# Mutating a minibinder against a Leyella stercorea acyltransferase

The target is an acyltransferase from *Leyella stercorea*, possibly just one domain of it: MKNKIRKWLMNDIASLEIMPSKIRIAILNKCGADIKASRILPKCYFAGTRLIIGKNTTINFFNKFDSEFASISIGENVGIGMNNLFLTTSHKMGRQNKRAGETLHAPIVIEDNCWLGSNIVVCPGVTIKRGCVVASGSVVTEDCCSNGFYAGVPAKLKRIIE

The starting binder: HVMTPAEQLIALERREAEAKVYLRAAKRLHKALSAILRKEGGRMSEDAREDLKFLISLVEDIIRVLHQDIREARAEKRRVRQ

Here is the predicted structure of the unmutated complex.
Amino acid sequence: MKNKIRKWLMNDIASLEIMPSKIRIAILNKCGADIKASRILPKCYFAGTRLIIGKNTTINFFNKFDSEFASISIGENVGIGMNNLFLTTSHKMGRQNKRAGETLHAPIVIEDNCWLGSNIVVCPGVTIKRGCVVASGSVVTEDCCSNGFYAGVPAKLKRIIE
Amino acid sequence: HVMTPAEQLIALERREAEAKVYLRAAKRLHKALSAILRKEGGRMSEDAREDLKFLISLVEDIIRVLHQDIREARAEKRRVRQ
């Protein structure tokens, strides 16, 4: 099946430490992503191919993209640190006998010029608008307004950046 | 961080040389995969044959990317030398 070979190429070949970024991107795009001239460091995980990345964006090591059923869009000039988790799948809260109820999917959008630190969780359906900074260790559960500095669990606006 | 023209040329020579190493490897891989399809394709399952065709097509894309990288490095070396 084509999904098995694509998942292997994305996660076991493209993610190799020795893989040059341009070849990594070529592999991801062949598998169905839409990645412009940017830089992706090794050891990222890709659950699917609904991934769009603008030019001059840098994605550091160990980022995980839940991009199988809903899209993750990342704009131009974005800096993303290490070990972030971009979730597009969740569940509605179920009854007492199974809290993980009905599956839901919602896309993530990170607009141009943002800077995300490390060890951040971005929840399904979140839009992080242009020019935001998100501090390391944050859990982003709601949209972030333009040029906001966000931090915490859950992430809250701390100030507007000029 | 501002690089001198000499440092820029050294970095660009490395970029070109590295791309050429990968290009040679990609061309060898393309030749090997193409030969397998030609010699063994009739004995493969349809799924295996399609996977092999996909891999060959991917290697062709990689070769194009590497050729472009070499052209860009050469063009930038010319600009720095001006």
């Amino acid at each position: 099946m084509k999904n098995k070979i694509r998942k292997w190429l994305m996660n076991d070949i493209a993610s190799l430490e020795i893989m040059p970024s341009k070849i990594r991107i070529a592999i991801l795009n062949k598998c169905g992503a839409d990645i412009k001239a940017s830089r992706i460091l090794p050891k990222c995980y890709f659950a699917g191919t609904r991934l769009i990345i603008g030019k001059n964006t840098t994605i550091n090591f160990f980022n995980k993209f839940d991009s199988e059923f809903a899209s993750i869009s990342i704009g131009e000039n974005v800096g993303i640190g290490m070990n972030n988790l971009f979730l597009t799948t969740s569940h509605k809260m179920g009854r007492q006998n199974k809290r993980a109820g009905e599956t839901l999917h919602a896309p993530i959008v990170i607009e141009d010029n943002c800077w995300l630190g490390s060890n951040i969780v971005v929840c399904p359906g979140v839009t992080i608008k242009r020019g935001c900074v998100v501090a390391s260790g944050s859990v982003v559960t709601e949209d972030c307004c333009s040029n906001g500095f966000y931090a915490g669990v859950p992430a809250k606006l701390k100030r507007i950046i000029e | 961080h501002v690089m001198t023209p000499a440092e820029q040329l050294i970095a660009l020579e490395r970029r070109e040389a590295e791309a050429k190493v990968y290009l040679r490897a990609a061309k060898r891989l393309h030749k090997a995969l193409s030969a397998i399809l030609r010699k063994e394709g009739g004995r493969m399952s349809e799924d295996a044959r399609e996977d092999l065709k996909f891999l060959i097509s991917l290697v062709e894309d990689i070769i194009r990317v590497l050729h472009q990288d070499i052209r860009e490095a050469r063009a930038e070396k010319r600009r720095v030398r001006q």

None of these binders has been made or tested, and all structures and binding effects are predictions.

## What does E40H + D69T do?

Predicted binding is greatly reduced, and the starting design is kept. On the binder's second helix, D69 lies against target K22 and forms a salt bridge that neutral threonine cannot make. Binder E40, on the first helix, has no steady target contact. The variant has no reliable pose, and neither mutation can be singled out.

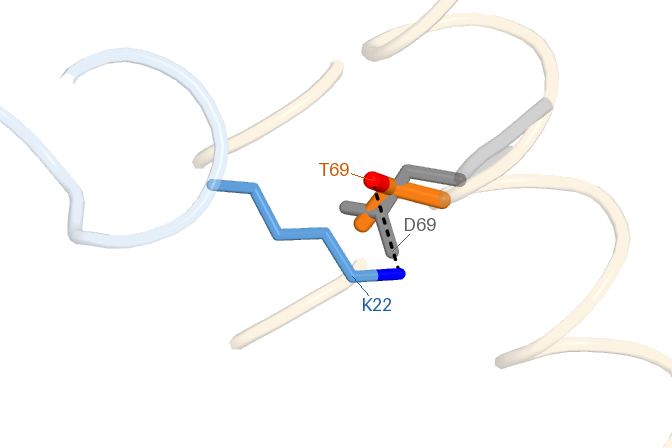
Binder mutation D69T beside target K22, with the old side chain gray, the new one orange and the target blue. The close-ups each come from a single predicted structure, whose polar contacts are dashed; the text goes by what most predictions agree on, which may be fewer bonds.

## How does L12A + I36L + D69T fare?

The modelled interface deteriorates, so the starting design stays. Threonine again replaces the acid facing target K22, while binder L12 and I36 sit on the first helix without lasting target contacts. The variant's placement is uncertain, and the cause is unresolved.

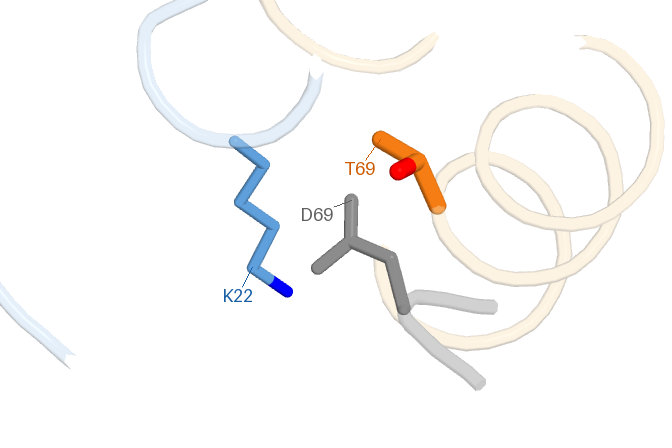
D69T next to target K22.

## What happens with Y22F + L66K?

The pair is expected to hurt badly and is dropped. Binder Y22 rests on target P20 and I23 and hydrogen-bonds to the backbone of target I18. Phenylalanine lacks its hydroxyl, while lysine puts a charge where binder L66 meets the hydrophobic target I23. Either could explain why no convincing complex emerges.

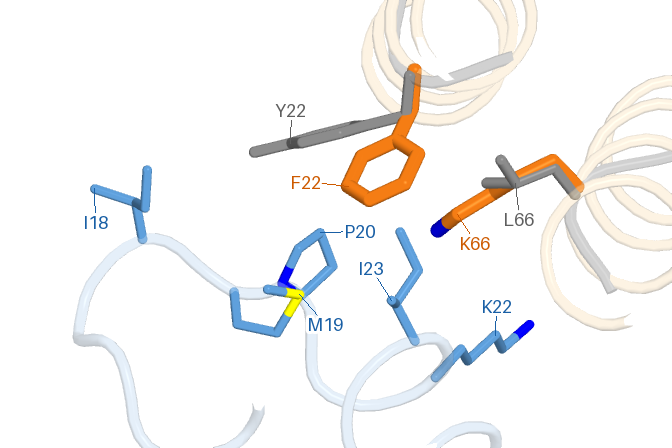
Y22F + L66K overlaid on the earlier pose, with target I18, P20 and I23.

## What is the effect of S57H + D61G?

Predicted binding is sharply reduced, leaving the starting design in place. Both positions hold target K30, binder S57 by a hydrogen bond and D61 by a salt bridge. Histidine is bulkier than serine, and glycine removes the charge and can loosen a helix. Disturbing both partners may be why the pose becomes uncertain.

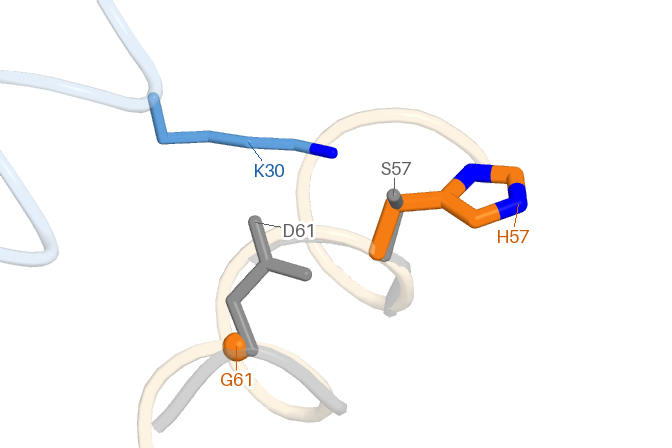
S57H + D61G overlaid on the earlier pose, near target K30.

## What comes of R15E + A25L + L66M + K77Q?

The modelled interface improves, making this the best design so far. Binder R15 places a positive charge near target K22. Glutamate only grazes that lysine, but plausibly relieves the repulsion. Binder M66 keeps leucine's hydrophobic contact with target I23, and positions 25 and 77 have no steady target contact before or after. No one mutation can take the credit.

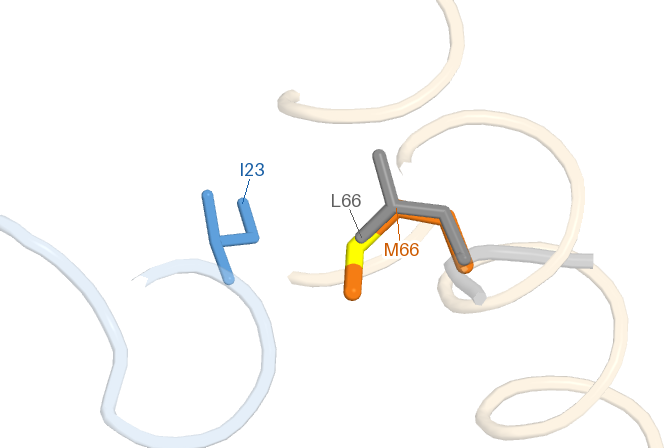
L66M beside target I23.

## How does E15I + F54R + D61Y + V65R compare?

Predicted binding is much reduced, and the variant is discarded without a dependable pose. Binder F54 covers target L9, K30 and C31, D61 pairs with target K30, and V65 touches target K22. The mutations put arginines by both lysines and remove the nearby acids, binder E15 and D61, which probably makes the facing charges repel.

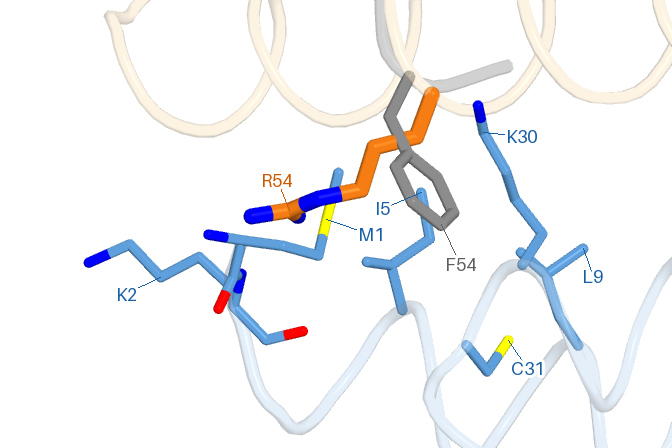
F54R overlaid on the earlier pose, with target L9, K30 and C31.

## What does F54I + L55M + V65A + M66Q do?

This set is expected to hurt greatly and is not kept. Binder F54 and L55 share target L9, with L55 also reaching target I5. Binder V65 and M66 meet target K22 and I23, respectively. Smaller side chains at 54 and 65 and a polar one at 66 may thin the hydrophobic contact, though the pose is too uncertain to tell.

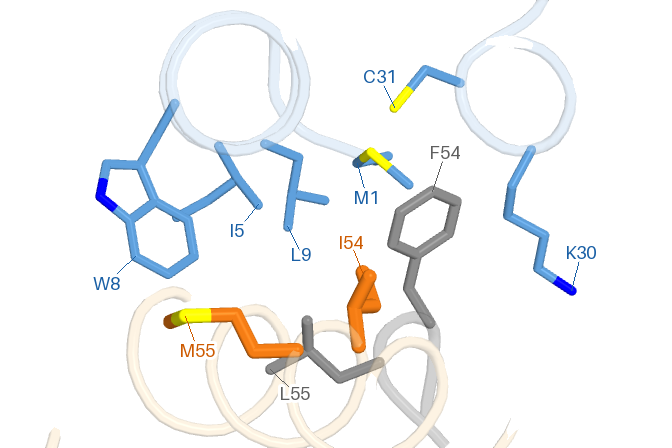
F54I + L55M near target I5, L9 and K30.

## What about D69T alone?

Predicted binding is improved, and this becomes the best design so far. Binder T69 still lies against target K22 but gives up the salt bridge, which binder E15 now makes instead. That may make the acid at 69 dispensable. The earlier variants containing D69T had arginine at 15, along with other mutations that could account for their results.

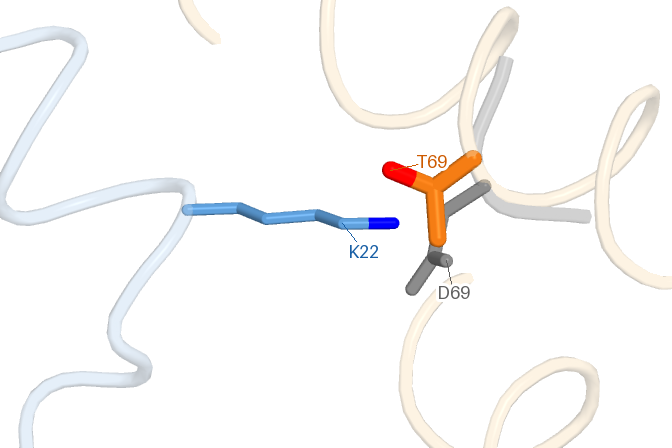
D69T alongside target K22.

## How does E15D + Y22F + F54I fare?

The modelled interface deteriorates severely, so none of these is carried forward. Aspartate shortens the binder side chain that pairs with target K22. Phenylalanine trims the one on target P20 and I23, and isoleucine removes the ring on target R6, L9 and K30. With no trustworthy pose, lost reach is only a possible explanation.

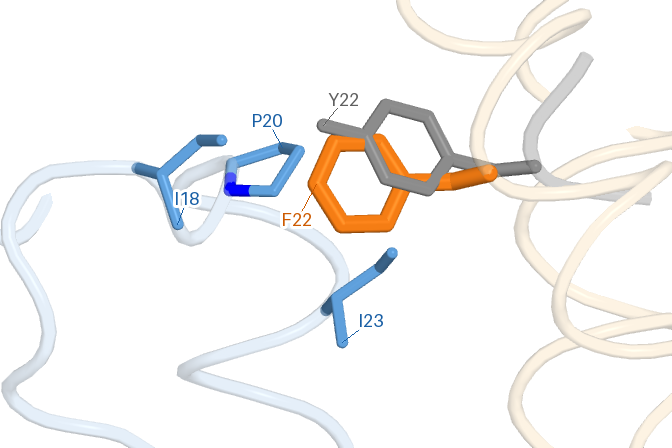
Y22F with target I18, P20 and I23.

## What happens with E40H + D51T?

The pair is expected to help and gives a new best design so far. Binder T51 touches target I5, as aspartate did, and an uncharged side chain with a methyl group may suit that hydrophobic neighbor better. Binder H40, like E40, makes no steady target contact. Nearby, binder D47 gains a salt bridge to target K2 and binder F54 reaches target M1, while binder L55 leaves target I5. The two mutations' contributions cannot be separated.

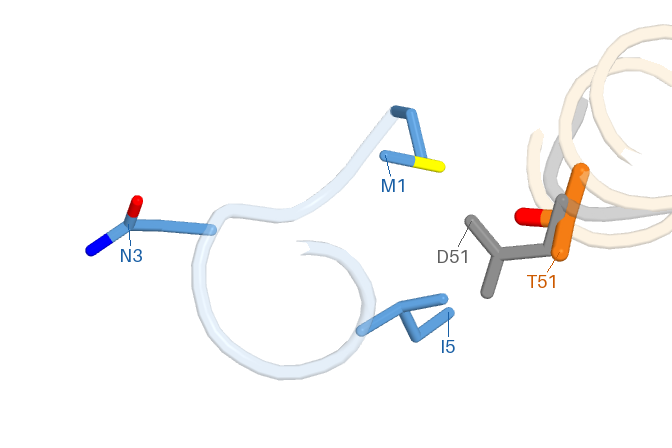
D51T near target M1, N3 and I5.

## What is the effect of E15K + S57W + I62S + T69L?

Predicted binding is heavily reduced, and the variant, which cannot be placed reliably, is set aside. Lysine reverses the charge paired with target K22, and leucine enlarges a second contact there. Tryptophan replaces the small hydrogen-bond partner of target K30, and serine removes hydrophobic bulk from target I23. Repulsion, crowding and lost packing could all contribute.

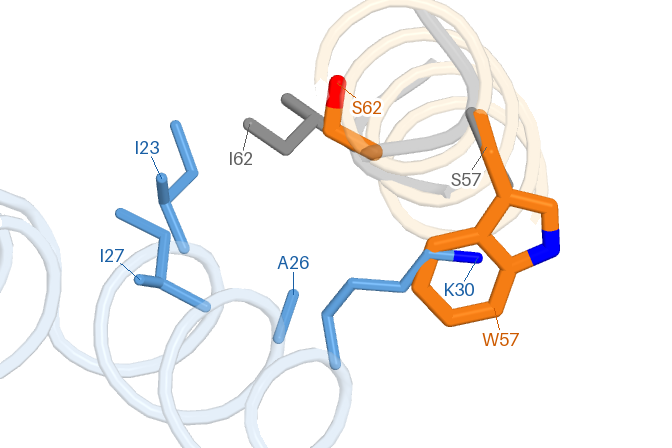
S57W + I62S overlaid on the earlier pose, with target I23 and K30.

## What comes of F54M + S57Y + M66Y + T69W?

The modelled interface deteriorates badly, and the best design so far stands. Methionine replaces the ring on target M1, L9 and K30, while large aromatics replace the binder residues touching target K30, I23 and K22. They may not fit, although no clear pose is available to show it.

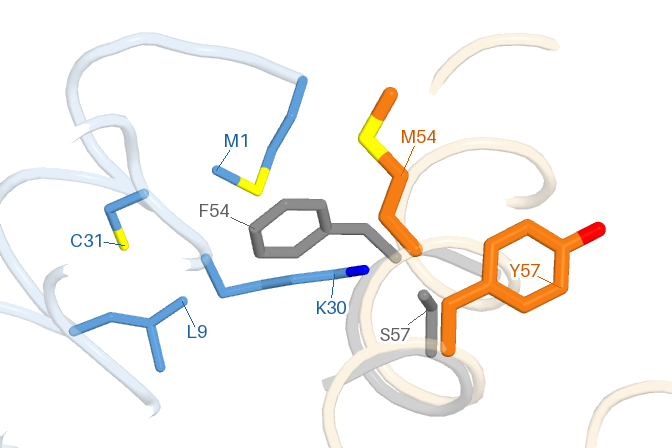
F54M + S57Y overlaid on the earlier pose, with target M1, L9 and K30.

## How does D47I + S57T + L58Y + D61W compare?

These mutations are expected to hurt severely and are dropped. Removing binder D47 and D61 forfeits salt bridges to target K2 and K30, and threonine adds a branch at the serine bonded to K30. Binder L58 nestles among target L9, I27 and K30, where tyrosine may be too large. The resulting pose is unreliable.

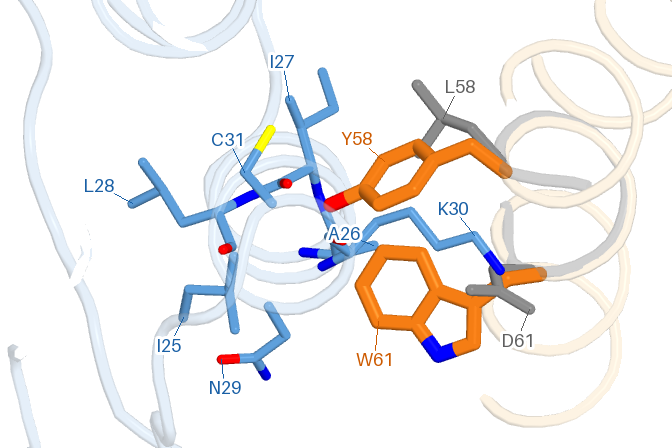
L58Y + D61W overlaid on the earlier pose, near target I27 and K30.

## What does E15V + I62T do?

Predicted binding is greatly reduced, so neither mutation is kept. Valine cannot form binder E15's salt bridge to target K22, and threonine is smaller and more polar than binder I62, which rests on target I23. Either loss might leave the binder without a settled position.

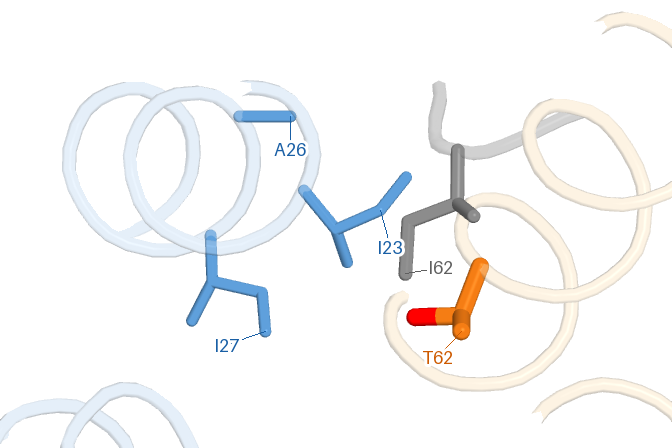
I62T with target I23, A26 and I27.

## How does F54Q + M66W fare?

The modelled interface deteriorates sharply, and the pair is discarded. Glutamine puts a polar group where binder F54 covers target M1, L9 and K30. Tryptophan puts a rigid double ring where flexible binder M66 meets target I23. Lost hydrophobic contact or crowding could explain the uncertain placement.

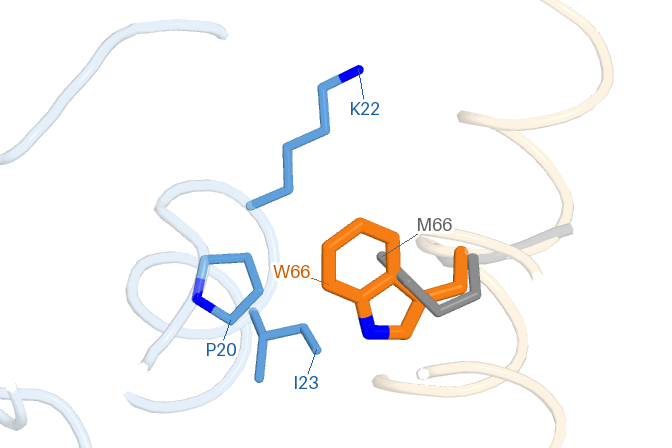
M66W overlaid on the earlier pose, near target P20, K22 and I23.

## What happens with E18S + Y22W + Q68A?

Predicted binding is improved, and this is now the best design so far. Binder W22 loses tyrosine's hydrogen bond to the target I18 backbone but spreads across target I18, M19, P20 and I23. The broader ring plausibly suits this hydrophobic loop and the adjoining helix. Binder S18 newly brushes target P20, and position 68 still has no steady contact. Tryptophan is the likeliest contributor, but is not tried alone.

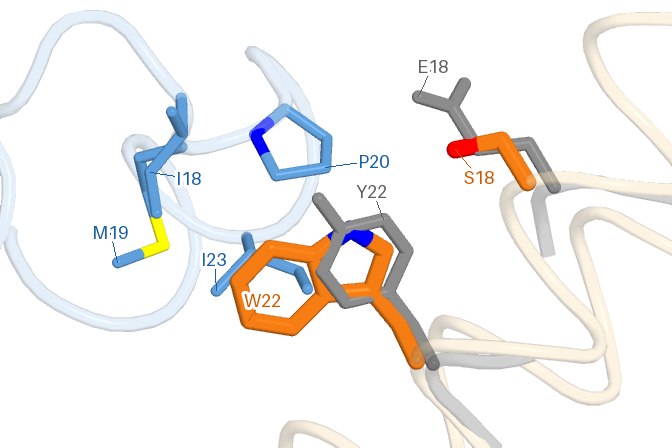
E18S + Y22W with target I18, M19, P20 and I23.

## What is the effect of E15R + W22Y + A48E + T51N?

The combination is expected to hurt greatly and is not adopted. Arginine restores a positive charge near target K22, tyrosine shrinks the ring on the target loop, and asparagine offers target I5 a more polar neighbor. Binder A48 has no steady target contact. No credible pose results, perhaps because several earlier gains are undone together.

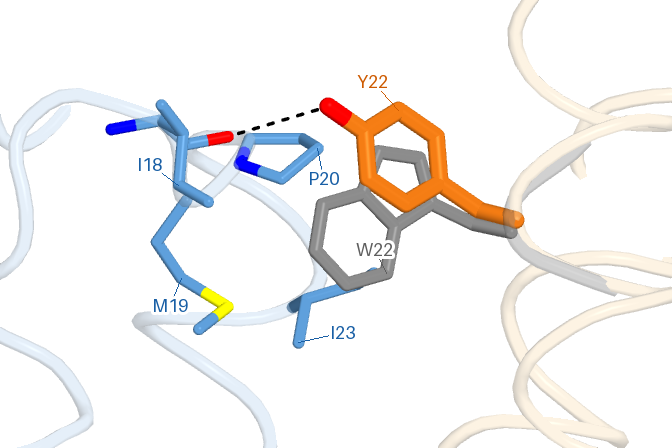
W22Y with target I18, M19, P20 and I23.

## What does this target want from a binder?

The best design overall is the E18S + Y22W + Q68A variant, which also carries R15E + A25L + E40H + D51T + L66M + D69T + K77Q. Its interface is confidently modelled, and its predicted binding is greatly improved over the start.

Its sequence: HVMTPAEQLIALEREEASAKVWLRLAKRLHKALSAILRKHGGRMSEDARETLKFLISLVEDIIRVMHATIREARAEQRRVRQ

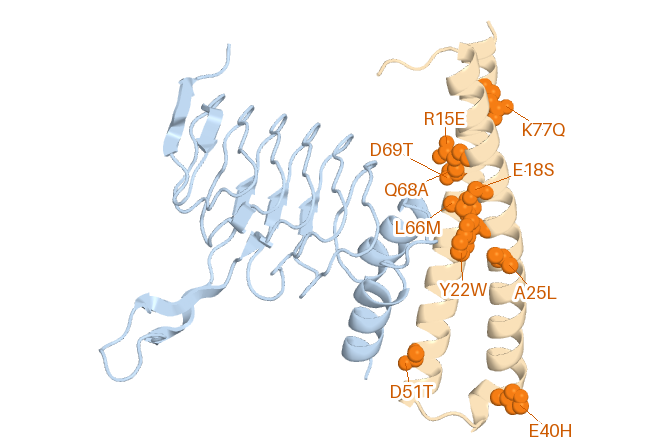
The final complex, with the target pale blue, the binder pale orange and side chains that differ from the start as orange spheres.

The predictions favor hydrophobic coverage along the binder's second helix: F54 and L55 on target L9, L58 between target L9 and I27, and I62 and M66 on target I23. From the first helix, broad W22 covers target I18 to P20 and I23. Small, uncharged side chains appear to suit the contacts with target I5 (binder T51) and K22 (binder V65 and T69), while binder D47 touches target M1.

They also favor an acid for each of two target lysines: binder E15 for K22, and binder D61, alongside the hydrogen-bonding S57, for K30. They disfavor positive charges near these lysines, polar replacements at binder 54, 62 and 66, and bulky rings at binder 57, 58, 61, 66 and 69. Because these mutations come in groups, each preference remains an inference.